Improving a nanobody against a DUF1905 domain

The target is a DUF1905 domain-containing protein from Nocardioides: MESAAAGGEPDGGGTWEFEAEPWPYETGSWVFVTLPEDVDEEVRLLSGPRRGFGSVRVEVSCGSSTWSTSVFPSADGFVLPLKAAVRRAELLEVGSPARFTLRLL

The starting binder is a nanobody, numbered sequentially along its chain: QVQLVESGGGLVQAGGSLRLSCAVSGRTSSIIGLGWFRQAPGKEREFVAGIFLILGLNYVADSAKGRFTISRDNAKNSVYLQMDSLKPEDTALYYCAALMPSGSKKISGDFFEYYWGQGTQVTVSS

In silico complex, binder last:
């Protein structure tokens, strides 16, 4: 759907690196990060057709872990759920910023 | 295991209304999203409307905005699709869908997968 070009070569756009702080949803095992505003805006502009529940498919890397998932729209921007296996492997903790690479699929 | 049972489909005149229901049972605690997709003959299944249960956010596809309303019964894991101002283009098999974490323990796999009901037919005559 989206194509990007800059300076005569195809732009590899659709990949971002950002820092975000994991936050918990209530008492459950769900933990999320919210995409920073600039990343959120670019994902909205560059993503292909929305999938179920308004979601966008992404590949995410953190430390040595890479996985596929979806980001979901919220009032504060897209939210990225963090699977428990990744949180354990990368020692991700609520309230402690971590660095993520996110690529549109 | 999760089971999804749809009801409420049928034949209706253009401009009319239908209310679809989806009763969800079984292992429901990890459902993150609950909603409706549809598939017309010769077309791919498309999202219609749903609720992201964790954050309580409702999403309605552009083709259905202003005409369809998604709601849920908090006492049950049930979701409803109120369809108003129906058009012949809404004719399709409507599927209830649950979005849940996959059973895979691999770090590198997809986090989510969909579970589907059998579908309920909606036919809108002109």
């Amino acid at each position: 759907m989206e194509s990007a070009a800059a300076g005569g070569e195809p732009d590899g756009g659709g990949t971002w690196e950002f820092e975000a702080e994991p936050w918990p949803y209530e008492t459950g095992s769900w933990v999320f990060v919210t995409l920073p505003e600039d990343v959120d805006e670019e994902v909205r502009l560059l993503s292909g057709p929305r999938r179920g529940f308004g979601s966008v498919r992404v590949e995410v890397s953190c430390g040595s872990s890479t996985w596929s998932t979806s980001v979901f729209p919220s009032a504060d921007g897209f939210v990225l759920p963090l699977k428990a296996a990744v949180r354990r492997a990368e020692l991700l903790e609520v309230g402690s910023p971590a660095r993520f690479t996110l690529r549109l699929l | 295991q999760v089971q999804l049972v749809e009801s409420g489909g049928g034949l209706v005149q253009a401009g009319g209304s239908l209310r679809l229901s989806c009763a969800v049972s079984g292992r429901t605690s990890s459902i993150i999203g609950l909603g409706w997709f549809r598939q017309a003959p010769g077309k791919e299944r498309e999202f219609v409307a749903g609720i992201f249960l964790i954050l309580g956010l409702n999403y309605v596809a552009d083709s259905a905005k202003g005409r369809f309303t998604i709601s849920r019964d908090n006492a049950k894991n049930s979701v409803y699709l109120q369809m108003d101002s129906l058009k012949p283009e809404d004719t399709a098999l409507y599927y209830c869908a649950a979005l849940m974490p996959s059973g895979s323990k691999k770090i590198s796999g997809d986090f989510f997968e969909y579970y589907w009901g059998q579908g309920t037919q909606v036919t809108v005559s002109s």

All structures and effects below are computed rather than measured, with each outcome drawn from a comparison of predicted interfaces.

In the first step, G50V/P101W/D110S in the binder is expected to lower affinity sharply. Originally, G50 in CDR2 grazes target F53, while in CDR3, P101 rests on target W30 and D110 forms a salt bridge with target R57. The variant cannot be placed with confidence, so crowding and the lost charge are only suspects. The starting design remains the incumbent, the best so far.

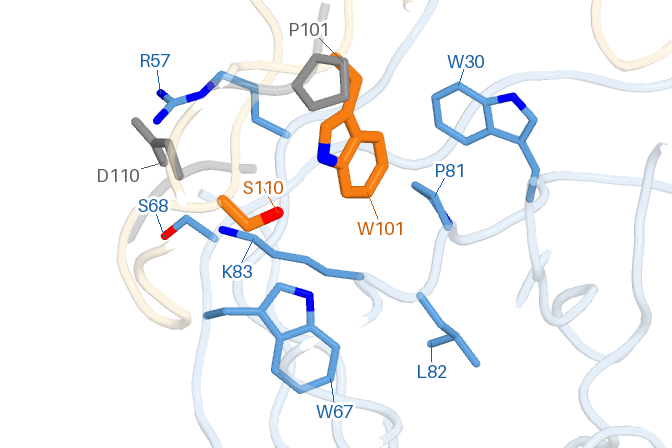
P101W and D110S near target W30, R57 and S68, with old side chains gray, new ones orange and target residues blue. Only one of the repeated predictions is pictured each time, with dashes for its possible hydrogen bonds; the text goes by what most predictions agree on, which may be fewer bonds.

The next step, L53I/L99K/Y114E, is predicted to be affinity-neutral and is not kept. In CDR3, K99 preserves the leucine's packing on target F53 and F72, as lysine's long hydrocarbon stem allows, and adds a hydrogen bond to target S70. E114 gives up most of the tyrosine's contact with target F53, and I53 loses a marginal touch on target Y25. Gains and losses may cancel.

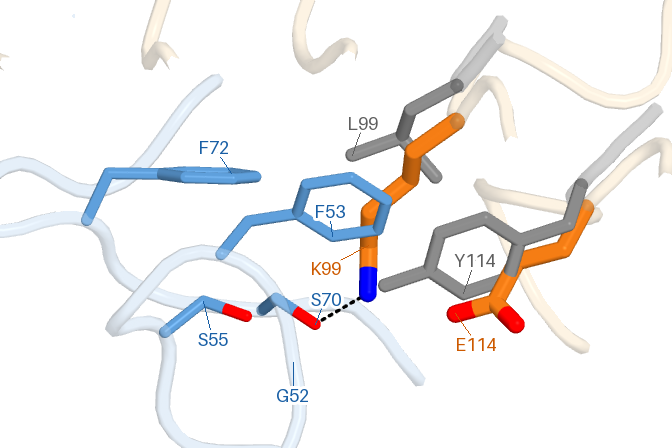
L99K and Y114E near target F53, S70 and F72.

The predicted consequence of I54Y/K106Y/F112I is weakened binding, so the incumbent stays. In CDR2, I54 lies against target Y25, W30 and F32 and hydrogen-bonds to Y25 through its backbone; tyrosine keeps only the Y25 packing. In CDR3, F112 spans target W30, F72 and P81, but isoleucine reaches only W30. Y106 retains its backbone bond to target K83, so thinner hydrophobic packing is the likelier cause.

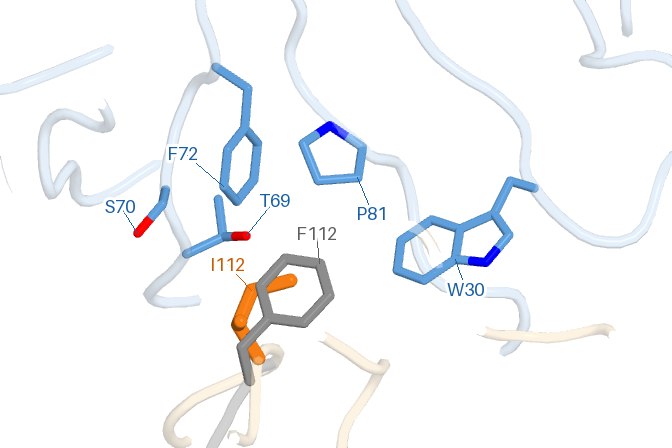
F112I near target W30, F72 and P81.

With L53V/L57F/S108G, the binder should grip about as tightly as the incumbent, which stays. The F57 ring in CDR2 adds target P73 to the leucine's contact with S74. Binder positions 53 and 108 only skim the target before and after. Extra contact need not bring a predicted gain.

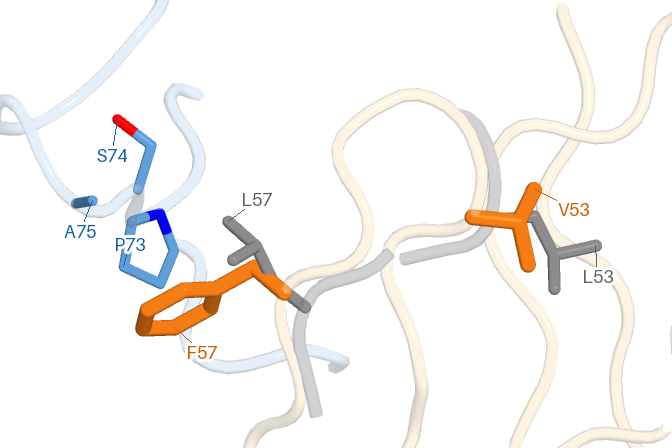
L57F and L53V, with target P73, S74 and A75.

I32F/K105T/F111M probably leaves the binder holding more tightly, and it becomes the incumbent. In CDR1, I32 reaches only target W30, whereas phenylalanine also meets target F32 and F72, a ring well suited to aromatic neighbours. In CDR3, flexible M111 trades target W30 for L82 while keeping T69, P81, K83 and a backbone hydrogen bond with S68. T105, like the lysine, just brushes target A85. Better hydrophobic fit is plausible, though no swap is tested alone.

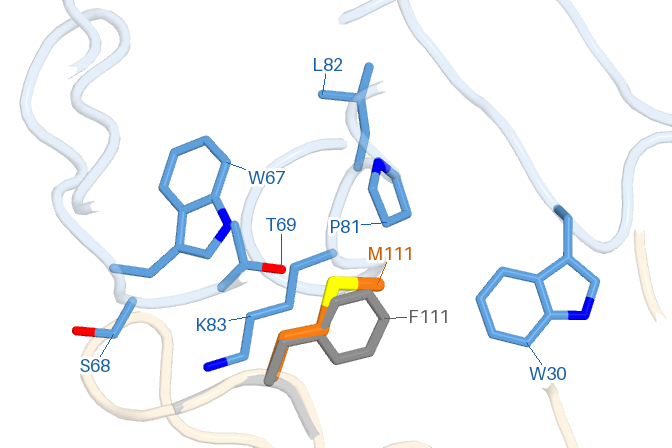
F111M among target W30, T69, P81, L82 and K83.

For F52V/I54P/I107V, predicted binding is enhanced, and all three swaps are carried forward. In CDR2, V52 keeps target F53 and F72 but lets go of P73, while P54 preserves the packing on target Y25, W30 and F32. In CDR3, V107 keeps target S65 and A85 but loses A89. Binder F32 now reaches target P81. The contacts hardly explain the gain; perhaps proline stiffens the loop and the smaller residues let it settle.

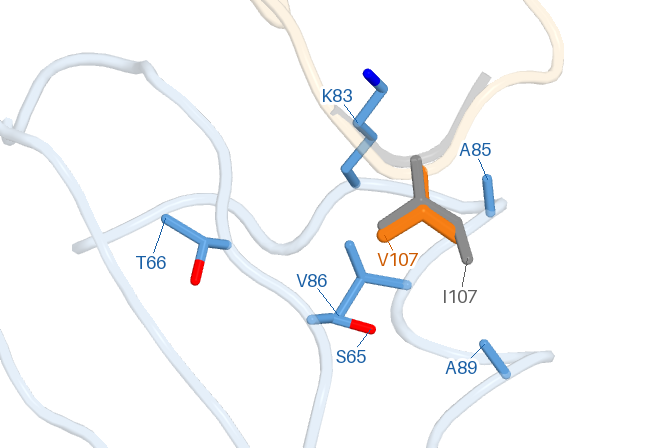
I107V near target S65, A85 and A89.

K106D/V107Q/Y114W, all in CDR3, is expected to leave affinity intact and is set aside. D106 adds a salt bridge to target K83. Q107 exchanges valine's packing on target A85 for A89 and hydrogen-bonds to target S64, S65, T66 and E90. W114 lies on target F53 as tyrosine did. The new polar bonds may only repay the cost of displacing water.

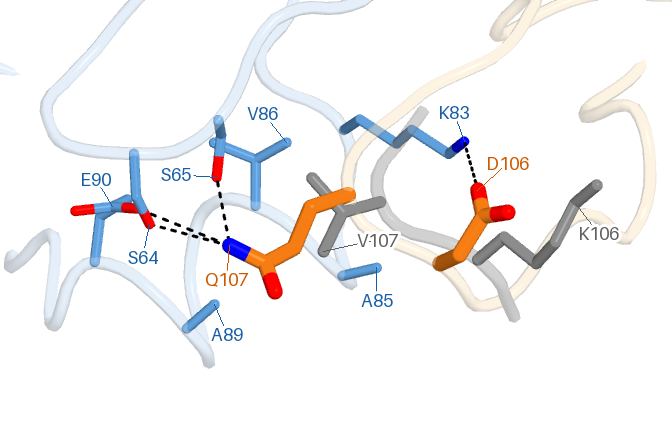
V107Q and K106D near target S64, S65, K83 and E90.

G50S/Y59V/F112M is predicted to be strongly affinity-reducing and is dropped. In CDR2, S50 presses on target F53, which glycine only grazed. V59 still meets target F53 and G54, and M112 still meets target W30, F72 and P81. However, binder V52 loses target F72 and binder L55 loses target F32. The added side chain may displace CDR2, or the two lost rings may have fitted better than their replacements.

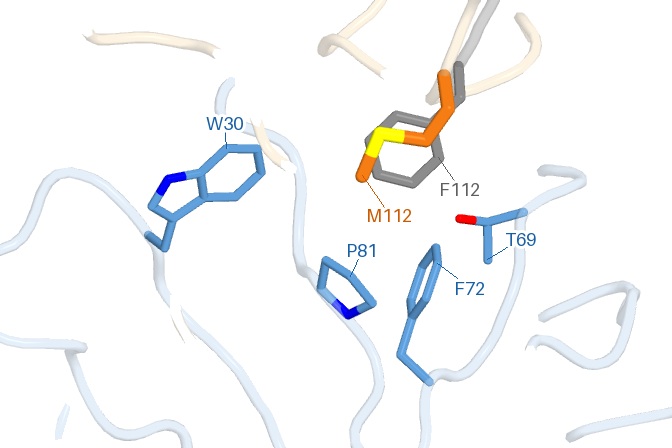
F112M near target W30, F72 and P81.

The modelled consequence of G33N/G50S/T105I is much weaker binding, and the incumbent stands. N33 in CDR1 and S50 in CDR2 both push against target F53, where the glycines left room. Binder V52 and Y59 lose that ring, and binder P54 loses target F32. I105 stays peripheral, beside target A85. Filling the space around target F53 seems to dislodge existing contacts.

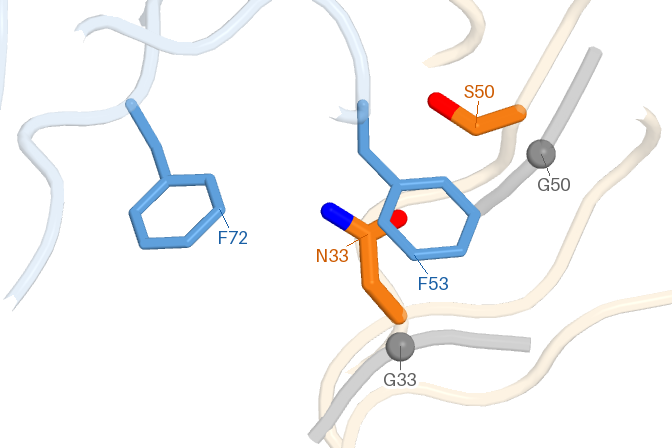
G33N and G50S near target F53 and F72.

Once G35R/L53F/L55V is made, the predicted grip is far looser, so it is discarded. R35 puts a long, charged chain in place of a CDR1 glycine near target F53 without making a firm contact, and binder V52 and L99 both lose that ring. In CDR2, F53 of the binder finds no steady partner, while V55 keeps target F32 and trades V79 for Y25. Crowding is again a reasonable inference.

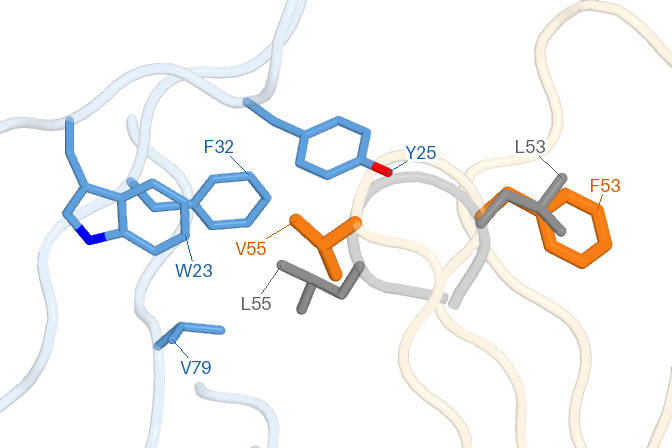
L55V and L53F, with target Y25, F32 and V79.

L99F/D110E/M111I probably leaves the binder much more weakly bound and is not adopted. F99 keeps target F72 but loses F53. Branched I111 gains target W67 but gives up methionine's packing on P81 and L82, and binder F112 loses target F72. E110 preserves the salt bridge to target R57, which points suspicion toward the two hydrophobic swaps.

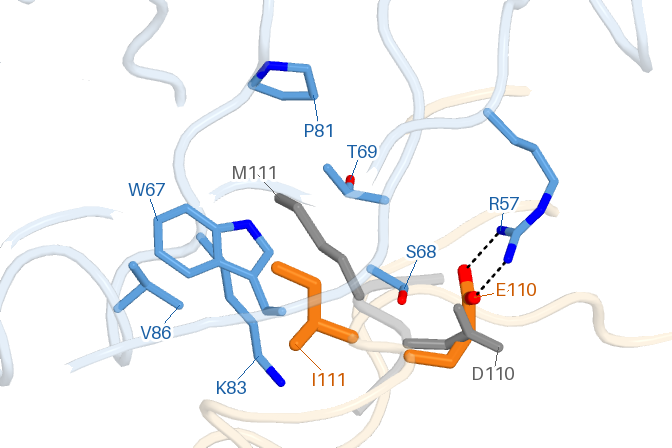
M111I and D110E near target R57, W67, T69 and P81.

For L57T/S104R/D110E, modelled binding is enhanced, giving a new incumbent. E110 again pairs with target R57, so glutamate alone is unlikely to explain the previous loss. T57, like the leucine, only skims target P73 and S74, and R104 comes lightly against target A85 and R88, where serine had no steady contact. CDR3 appears to resettle: G103 gains a backbone bond to target K83 as V107 loses one, V107 trades target S65 for V86, and M111 adds target W67. No single swap can take the credit.

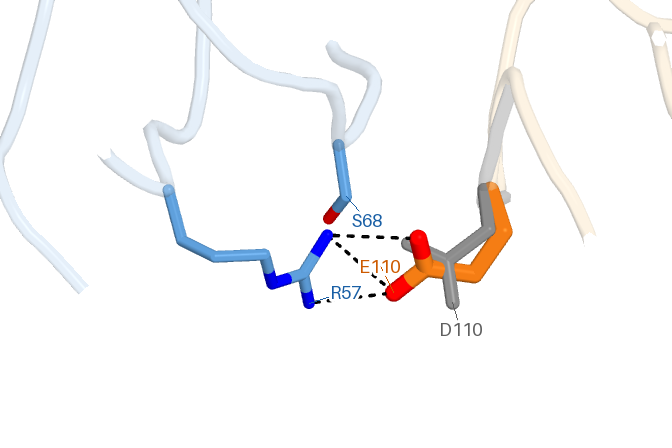
D110E near target R57 and S68.

R104S/K106S/S108G is expected to leave affinity about where it is, and the incumbent stays. S106 and G108 keep their hydrogen bonds to target K83, as these come from the backbone. S104 gives up only light contact with target A85 and R88. Although binder G103 loses its bond to target K83, these CDR3 side chains appear to matter little.

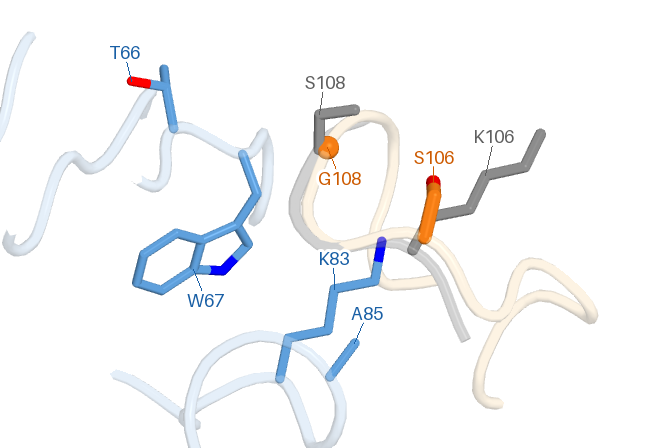
S108G and K106S near target T66, K83 and A85.

V52A/G103D/T105S is predicted to be affinity-neutral and is not retained. A52 gives up valine's packing on target F53 and F72, D103 loses the backbone bond to target K83, and S105 remains peripheral. New hydrogen bonds may compensate, one from binder Y59 to the backbone of target P73, another from the backbone of binder R104 to target R88.

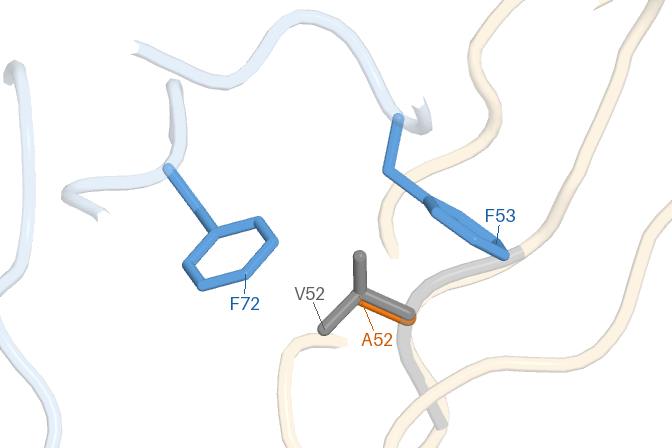
V52A near target F53 and F72.

The expected consequence of F32W/G35R/Y114N is greatly weakened binding, so the incumbent holds. Binder W32 keeps target W30, F32 and F72 but loses P81. R35 again finds no firm partner, N114 abandons the tyrosine's packing on target F53, and binder L99 loses that ring too. Both variants carrying G35R thus pull L99 off target F53, suggesting that arginine fits poorly here.

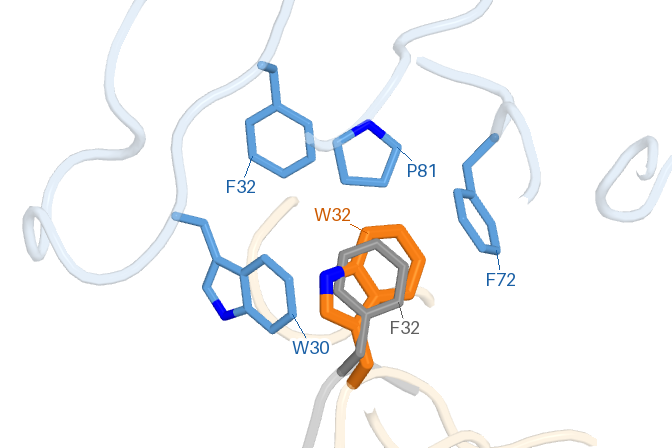
F32W among target W30, F32, F72 and P81.

With F32L/L34Y/L99F, the binder should grip far more loosely, and the swaps are dropped. Binder L32 reaches only target W30, where phenylalanine also covered target F32, F72 and P81. Nearby, binder P54 loses target W30. Y34 still only grazes target F53, and F99 keeps both target F53 and F72. The shrunken CDR1 contact is the most visible cost, though F99 may contribute.

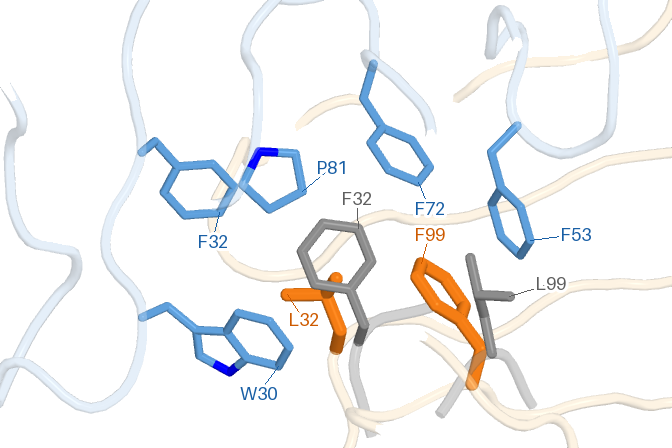
F32L and L99F near target W30, F32, F53 and F72.

L99M/G103Y/E110L probably leaves the binder holding much less tightly, and the incumbent is unchanged. M99 keeps target F53 and F72, but Y103 loses glycine's backbone bond to target K83. L110 cannot pair with target R57; it instead packs on target P81 and makes backbone bonds to target S68 and T69. This suggests that CDR3 slips without its salt bridge.

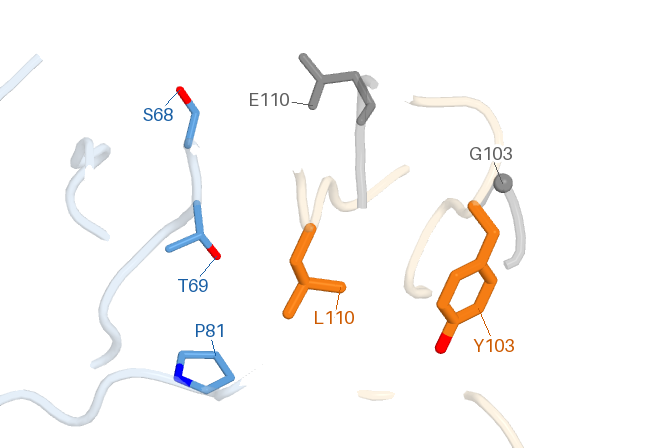
E110L and G103Y, with target S68, T69 and P81 and the old binder laid onto the new pose.

For G33R/Y59V/E110Y, predicted binding is sharply diminished, and the variant is set aside. The binder shifts on the target. R33, replacing glycine, presses on target F53 and hydrogen-bonds to the backbone of P73. V59 loses the tyrosine's firm packing on target F53, G54 and P73, and uncharged Y110 only brushes target R57. Binder F32 also loses target W30 and P81. Any of the three swaps could be responsible.

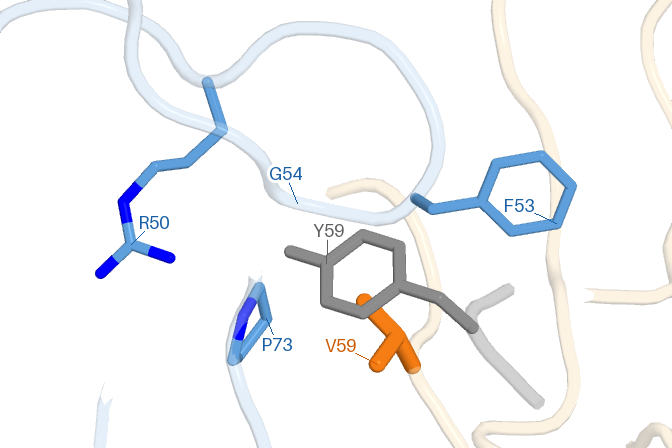
Y59V near target F53, G54 and P73.

P101T/R104L/G109M is expected to lower affinity and is not kept. T101 still rests on target W30, M109 keeps the backbone bond with target S68, and L104 loses arginine's light contacts. However, binder G103 and K106 both lose their bonds to target K83. Replacing a proline and a glycine may change the shape of CDR3 that presents those backbone groups.

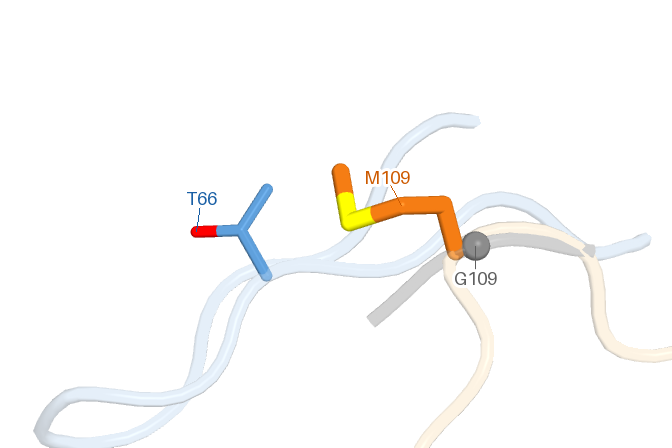
G109M near target T66.

The best design overall carries I32F/F52V/I54P/L57T/S104R/K105T/I107V/D110E/F111M. It has a confidently modelled interface and is predicted to bind far better than the start: QVQLVESGGGLVQAGGSLRLSCAVSGRTSSIFGLGWFRQAPGKEREFVAGIVLPLGTNYVADSAKGRFTISRDNAKNSVYLQMDSLKPEDTALYYCAALMPSGRTKVSGEMFEYYWGQGTQVTVSS

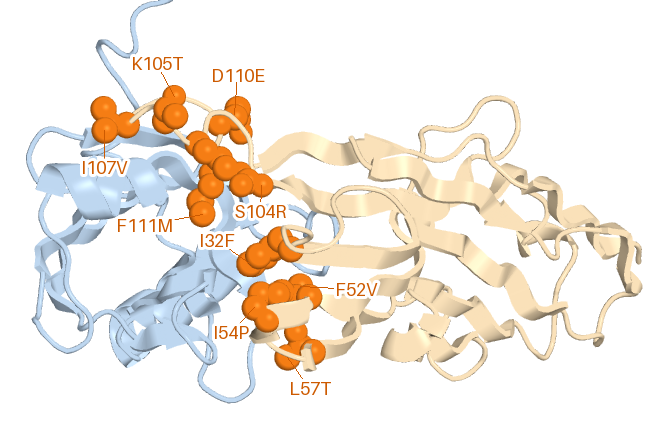
The whole final complex, with the target pale blue, the binder pale orange and side chains that differ from the start as orange spheres.

The predictions favor a binder that covers the target's aromatic residues with well-fitted hydrophobic side chains. Phenylalanine at binder positions 32 and 112 covers target W30, F72 and P81, prolines at 54 and 101 rest on target W30, and methionine at 111 spans target W67, T69, P81, L82 and K83. Binder F47, V52, Y59, L99 and Y114 surround target F53. The predictions also favor an acid at binder 110, facing target R57, and a CDR3 backbone positioned to bond with target S68 and K83. Side chains at binder 104 to 108 are comparatively forgiving.

They disfavor enlarging binder glycines 33, 35 and 50 near target F53, removing the charge at 110, replacing P101 or the rings at 32, 59 and 112, and putting phenylalanine at 99. Because swaps always come in groups, these preferences are inferred from recurring patterns.